# Mutating a nanobody against a STAS domain

The surface that the nanobody covered on its target, a STAS domain-containing protein from Verrucomicrobiota, spanned parts of two helices and their neighbouring loops. It combined exposed hydrophobic side chains with polar and charged ones. All structures and binding effects described here were predicted by computer, and none was measured in a laboratory.

Target sequence: MKHKLENNQLSIFVEEDLLSTNVQEIRAHLEAAFSELKANAHVIVDITKCKIIDSQGLNLLIGLYKESTKKSASFKVIGCSPANLRLFSIFKLKERFGITE

Starting nanobody (VHH, 120 residues): QVQLQESGGGLVQAGGSLRLSCAASGSILSIYQTDWDRQAPGKQRELVATIFSDGLIGYADSVKGRFTISRDNAKNTVYLQMNSLKPEDTAVYYCNALALIRGGHRDRYWGQGTQVTVSS

This is the structural model for those sequences.
């Protein structure tokens, strides 16, 4: 997992599946980056390389959304596969994740 | 290799109930998620219900309150209890599972489908 913070935009590049085996490490890695966000920041999570999201991976994404909202930052998930979109739809997350058709 | 076998489909009158089963077999290390999808003639396949290995459950709005997904880990079987059936529930129902198999590979496996027909 990589991230880049420039011009009040935090870009997160997920390079692996989001699973119970790695979500705690990913959350810990991003904590400092989130603490540096200013008001009206933009958080973009790119999951293009992420094939599989289990329930803990889904909770990680929801947690990032909540932290972004707490900081008054916008939040968007990009690079969603059809399987990801089905999952987000059934849990009513498409709007929160900034996903438009 | 993983095989999923659906059963329990059939013809039922509106208002009736059916229970679908999805039995998984093969060289499975773990199952992360099992879904029931359905496809009516001339329509796109839609996700109906999902259950994760930790028990998190999701339902499509069209079936919420009428369908219940559950799992029996001892039998490697996932069930879909369908109550208060409507003609619009008529479809082929597919189970599918996201599983880890030998070698660390993760993939999604699909069953052959079982027909559910709800008559008015």

Residues are numbered sequentially along each chain, without an antibody numbering scheme. In the starting model, the binder's L47, T50, F52 and L56 covered a hydrophobic patch formed by the target's L87, I90 and F91. Binder framework residues D37 and D61 made salt bridges with target R86 and K92, while CDR3 reached target D17, L19 and I52. Each round mutated the running best, which was initially this design.

## Round 1: Y59K

With Y59K, the binder was predicted to bind about as well as before, and the running best stayed unchanged. The CDR2 tyrosine only grazed target I90, as did the lysine, suggesting that the aromatic ring contributed little.

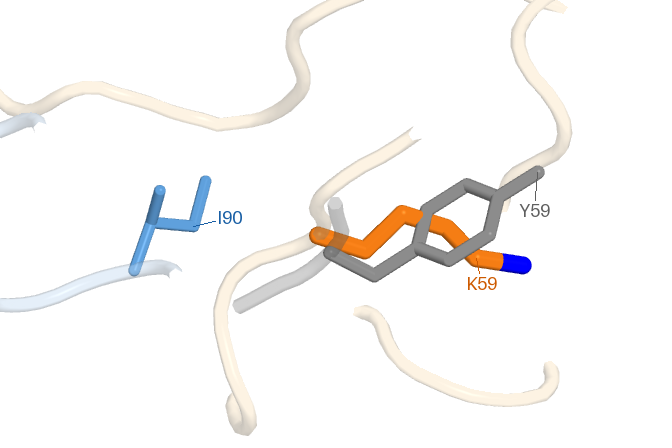
Y59K beside target I90, with the old side chain in gray, the new one in orange and target residues in blue. Here and below, any dashes link polar atoms that lie close in one sampled model; the description keeps to bonds found in a majority of the models.

## Round 2: D54S+L98M

Put simply, D54S+L98M left predicted binding about the same, and the pair was not kept. In CDR2, serine preserved the aspartate's hydrogen bond to target S55. In CDR3, methionine rested against target I52 as leucine had. Each replacement apparently supplied the chemistry its contact needed.

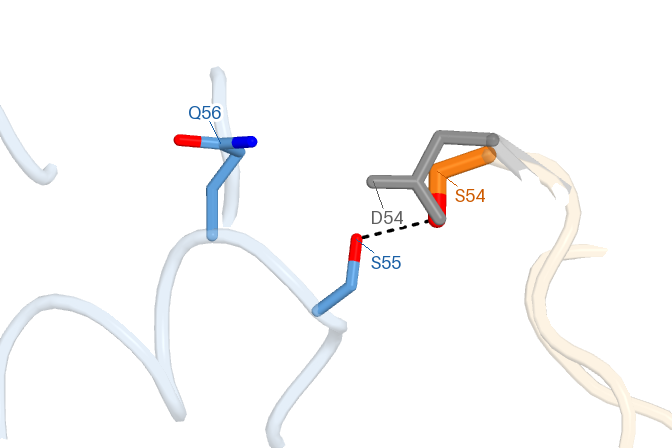
The binder's D54S mutation with target S55 and Q56.

## Round 3: G58N+R106S

The predicted effect of G58N+R106S was far weaker binding, and the pair was discarded. Binder G58, in CDR2, had lightly touched target I90 and F91. Binder R106, in CDR3, had formed a salt bridge with target D17 and lain against L19 and I52. The mutant could not be placed reliably on the target, so it had no new contacts to interpret, and this round alone could not separate the mutations.

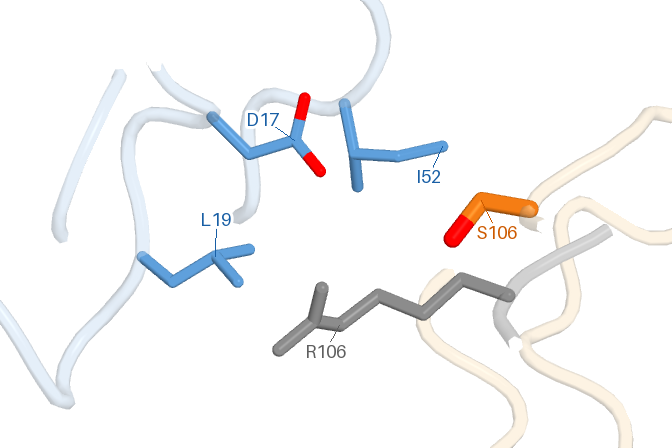
R106S with target D17, L19 and I52.

## Round 4: Y59P

Engineered into the running best, Y59P loosened predicted binding and was dropped. Proline brushed target I90 just as tyrosine had, so the contacts did not explain the loss. Because proline restricts the backbone and lacks an amide hydrogen, it may have disturbed this stretch of CDR2.

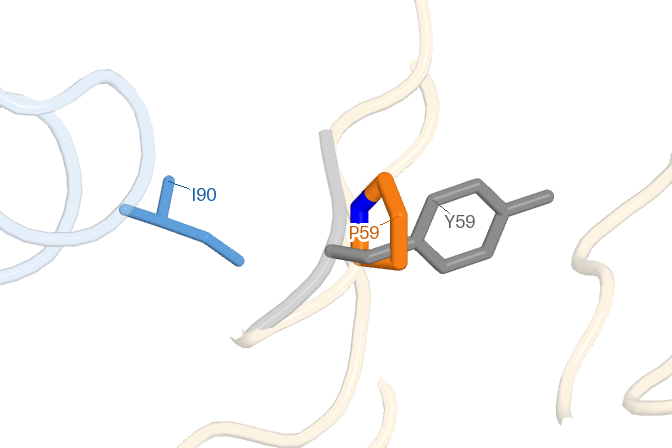
Y59P next to target I90.

## Round 5: R106K

Incorporating R106K hardly altered predicted affinity, and the running best stood. Lysine retained the salt bridge to target D17 and the contact with I52 but no longer lay against L19. That contact seemed to be dispensable.

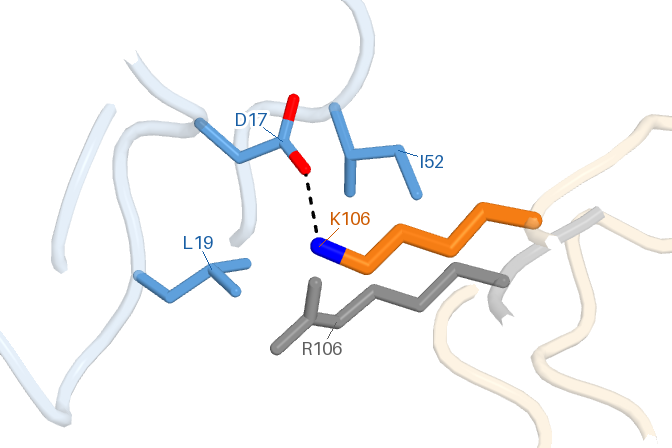
R106K alongside target D17, L19 and I52.

## Round 6: G58V

When G58V was made, the binder was predicted to bind far worse, and the mutation was rejected. Again, no trustworthy arrangement of the complex emerged. Glycine's light contact with target I90 and F91 may have left no room for a side chain, or CDR2 may have needed a backbone shape that glycine adopts easily. Either explanation would also fit the earlier pair containing G58N.

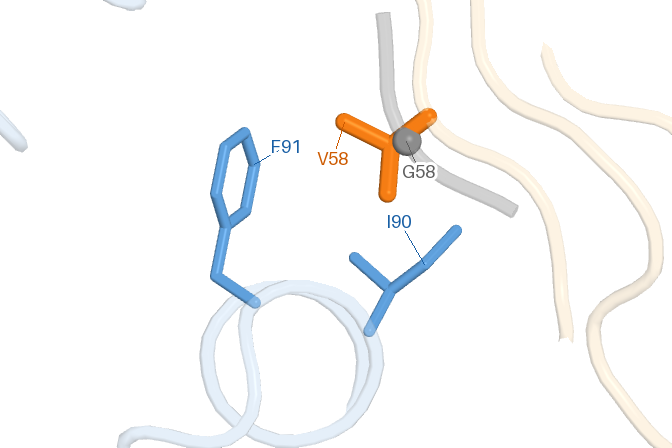
Binder mutation G58V with target I90 and F91.

## Round 7: F52D

With F52D, the binder was expected to bind less avidly, so the change was set aside. The CDR2 phenylalanine had nestled against target D54, S55, L87 and F91. Aspartate exchanged all this for a hydrogen bond to the backbone of target S55, and the binder's D54 now sat close to the target's like-charged D54. Lost hydrophobic contact and charge repulsion probably outweighed the new bond.

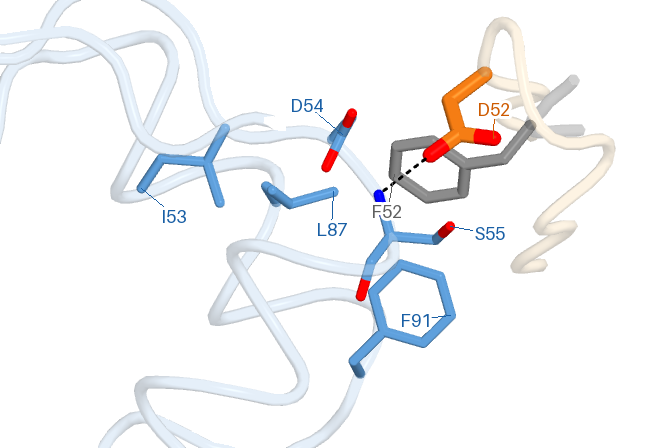
F52D among target I53, D54, S55, L87 and F91.

## Round 8: Y32F+D54R

In the model, Y32F+D54R made the binder stick less tightly, and neither mutation was retained. Binder Y32, in CDR1, had skimmed target L19 and D54, whereas phenylalanine made no consistent contact. Arginine at binder position 54 gave up the hydrogen bond to target S55 and leaned on Q56 instead. Either change could have been responsible.

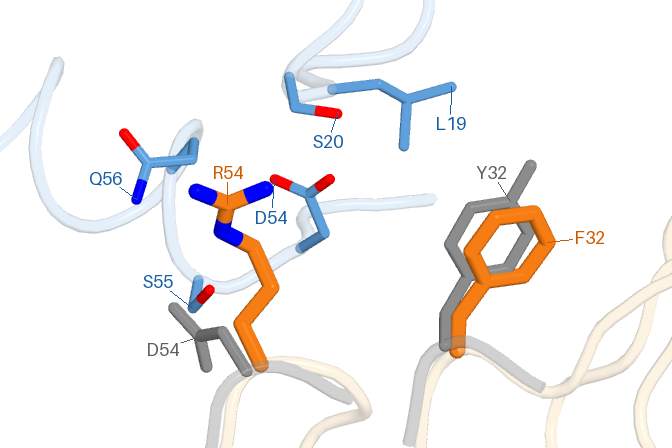
The binder's Y32F and D54R with target L19, S20, D54, S55 and Q56.

## Round 9: F52W

Predicted binding after F52W fell far below that of the running best, which stayed in place. Tryptophan touched the same target residues as phenylalanine (D54, S55, L87 and F91), but binder T50 lost its contact with target I90. The larger ring may have propped the surfaces apart, showing how a side chain can keep its partners while costing a neighbour its own.

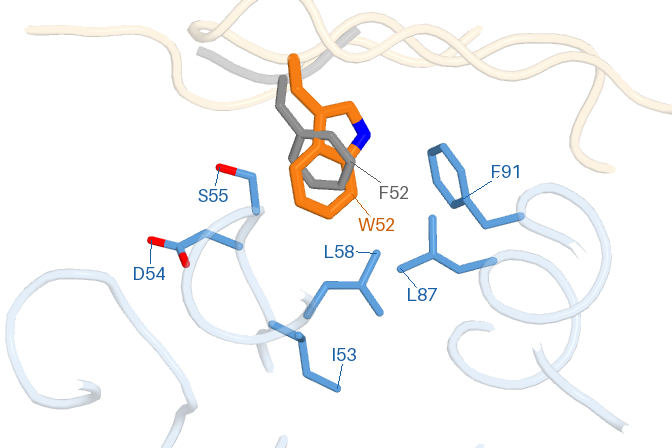
F52W among target D54, S55, L58, L87 and F91.

## Round 10: R106P

Introduced into the running best, R106P roughly preserved predicted binding and was not adopted. Proline kept the contact with target I52 but lost both the L19 contact and the D17 salt bridge. The bridge apparently added little, perhaps because charged groups near the surface are already well satisfied by water.

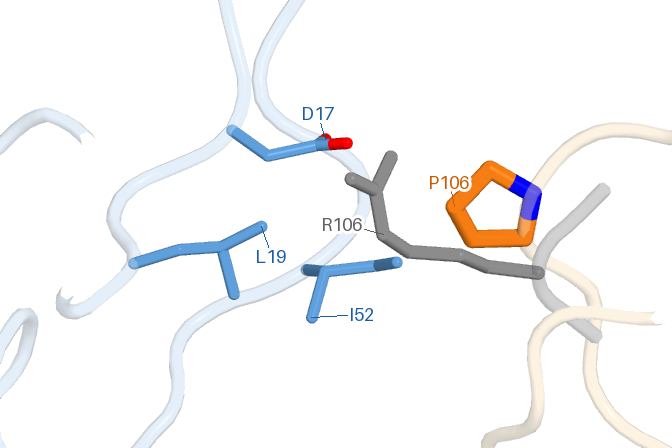
R106P with target D17, L19 and I52.

## Round 11: Y59F

Incorporating Y59F left expected affinity much as it was, and the running best did not change. Phenylalanine, which lacks the tyrosine hydroxyl, made the same glancing contact with target I90. Together with Y59K, this suggested that the side chain here mattered little, provided the backbone was undisturbed.

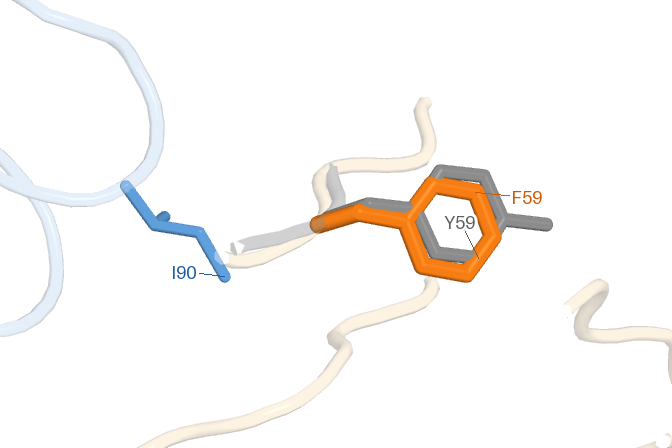
Y59F beside target I90.

## Round 12: R106T

Once R106T was made, the binder was predicted to bind about equally well, and arginine stayed. Like proline, threonine touched target I52 without reaching D17 or L19. Contact with target I52 was the feature that arginine, lysine, proline and threonine shared.

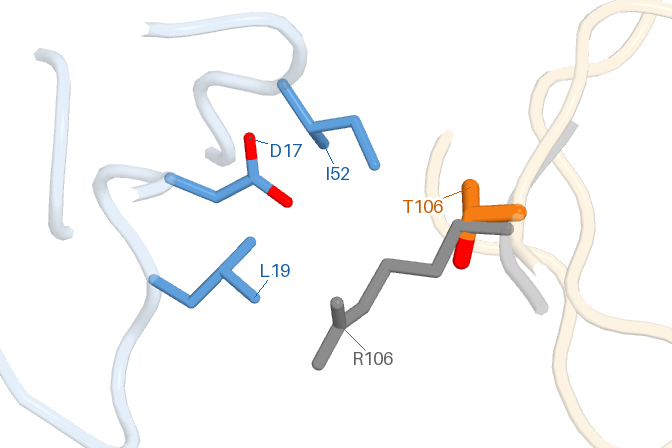
R106T alongside target D17, L19 and I52.

## Round 13: F52H+Y59L

With F52H+Y59L, modelled binding was less avid, and the pair was discarded. Histidine kept only target L87 among phenylalanine's partners, while leucine still grazed I90. Hydrogen bonds appeared from binder D54 to the target S55 backbone and from binder N96 to target R86, but binder D54 also approached the negative target D54. The resemblance to F52D pointed toward the more polar histidine, although Y59L was never tested alone.

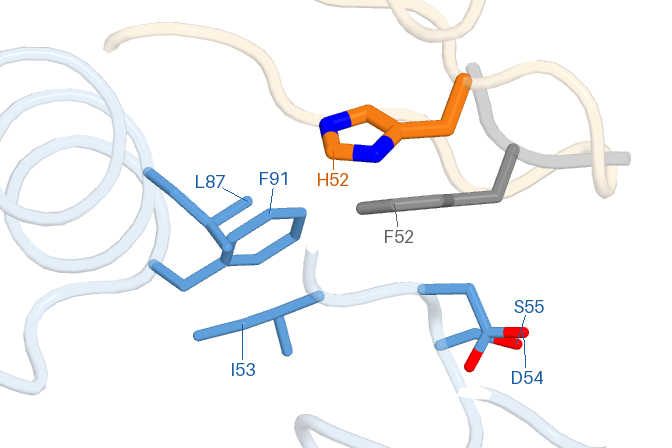
F52H among target I53, D54, S55, L87 and F91.

## Round 14: L56R

Put simply, L56R made the binder stick more tightly in the prediction, and it became the running best. The CDR2 leucine had rested on target S55 and F91. Arginine still lay against F91 and added hydrogen bonds to target S55, including its backbone, and to N59. It probably suited this border of the hydrophobic patch because its hydrocarbon stem could cover the ring while its tip reached polar partners.

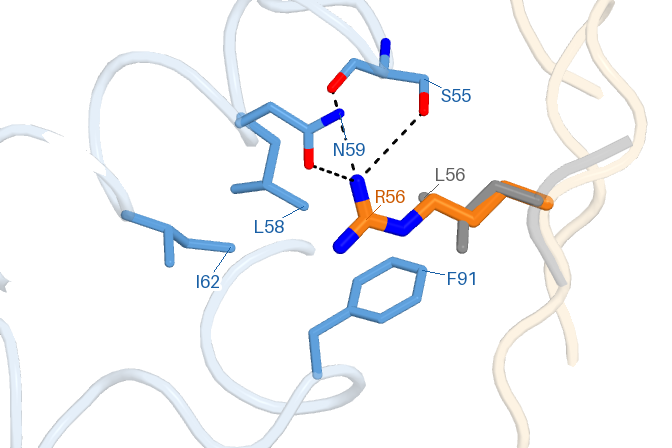
L56R with target S55, L58, N59, I62 and F91.

## Round 15: Y32F+R106Y

For Y32F+R106Y, predicted binding was weaker than for the running best, and the pair was dropped. At binder position 32, a faint contact shifted from target L19 to D54. Tyrosine at 106 touched target L19 but lost D17 and I52. Elsewhere, binder D37 lost its salt bridge to target R86, binder T50 its contact with target I90, and binder R56 its bond to the target S55 backbone. Such scattered losses suggested that the whole binder had shifted. Y32F had now appeared in two unfavourable pairs, but it was never isolated.

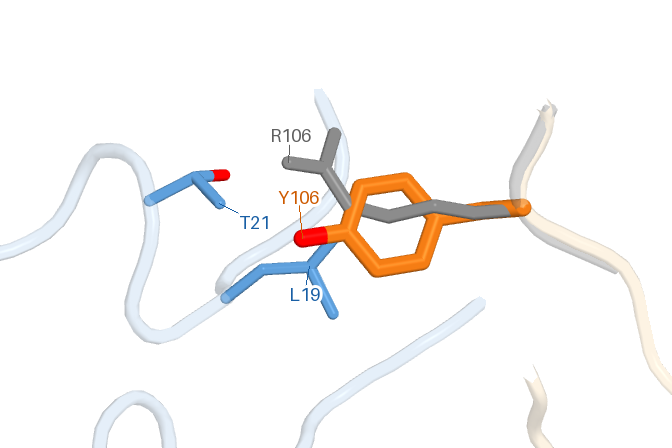
R106Y near target L19 and T21, with the old binder superimposed on the new pose.

## Round 16: F52L

Engineered into the running best, F52L tightened predicted binding and was carried forward with L56R. Leucine kept contact with target S55 and F91 while giving up D54 and L87. Binder S53 gained a hydrogen bond to target S55, while binder D54 and R56 each lost one, with D54 now simply resting against that serine. Binder N96 also bonded to target R86. Considered with aspartate, histidine and tryptophan, leucine suggested that this site preferred a hydrophobic side chain compact enough to let its neighbours settle.

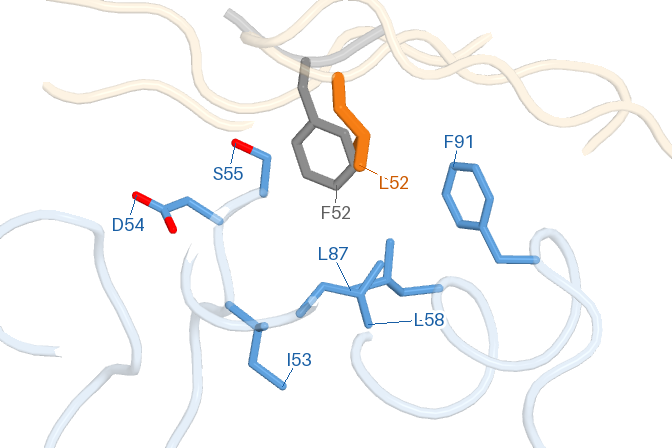
F52L among target D54, S55, L58, L87 and F91.

## Round 17: L98R

Incorporating L98R reduced predicted affinity, so leucine stayed. Arginine traded the hydrophobic contact with target I52 for a hydrogen bond to the target K51 backbone. Binder D54 regained its bond to target S55, but the bonds from binder S53 to target S55 and binder N96 to target R86 disappeared. Since methionine had been tolerated alongside D54S, covering target I52 seemed to be this position's job.

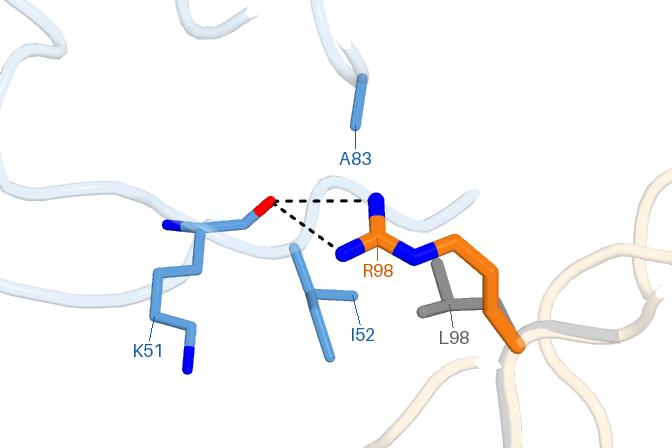
L98R with target K51, I52 and A83.

## Round 18: S53R+D54G

When S53R+D54G was made, the binder was predicted to bind better, and it became the running best. In CDR2, serine 53 had hydrogen bonded to target S55. Arginine formed a salt bridge with target D54 and engaged S55 through its own backbone, including a backbone-to-backbone bond. Glycine touched target S55 only lightly where aspartate had pressed against it. The backbones of binder G55 and R56 also bonded to target S55, and binder L52 reached target L87, while binder R106 lost target L19.

The pair replaced negative charge with positive near an acidic target residue, and glycine may have let the loop draw closer. Neither mutation was tested alone, so the credit belonged to both together.

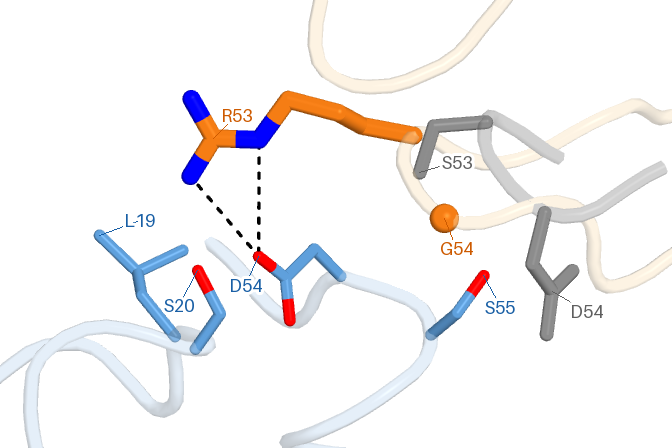
The binder's S53R and D54G with target L19, S20, D54 and S55.

## The final design

The best design overall carried F52L+S53R+D54G+L56R, all in CDR2. It was predicted to bind far better than the starting nanobody, with a confidently modelled interface.

Final sequence: QVQLQESGGGLVQAGGSLRLSCAASGSILSIYQTDWDRQAPGKQRELVATILRGGRIGYADSVKGRFTISRDNAKNTVYLQMNSLKPEDTAVYYCNALALIRGGHRDRYWGQGTQVTVSS

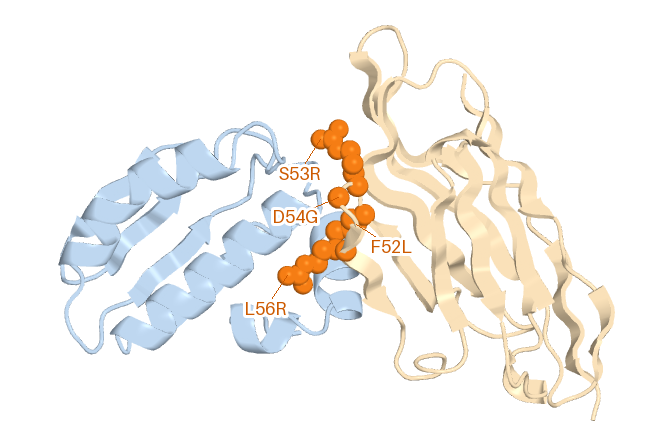
The final complex, with the target in pale blue, the binder in pale orange and the side chains that differ from the start as orange spheres.

## What this target wants from a binder

The predictions favoured close hydrophobic cover of target L87, I90 and F91, supplied by binder L47, T50 and a compact leucine at 52. At the polar border, they favoured arginine at binder 56, spanning target F91 and N59. They also favoured binder R53 together with G54, which placed a positive charge at target D54 and backbone hydrogen bonds around target S55.

Target I52 was best met by a hydrophobic residue at binder 98, with Y32 and R106 also touching it in the final model. Acidic binder residues D35 and D37 paired with target R86, and binder D61 with target K92, although these positions were never varied. Binder positions 59 and 106 accepted several side chains, and the salt bridge to target D17 appeared optional.

The predictions argued most strongly against replacing binder G58 or placing tryptophan at 52. They also disfavoured acidic and probably other polar residues at 52, proline at 59, arginine at 98, and both pairs containing Y32F. Across these models, new hydrogen bonds tended to help when the hydrophobic contacts beside them survived.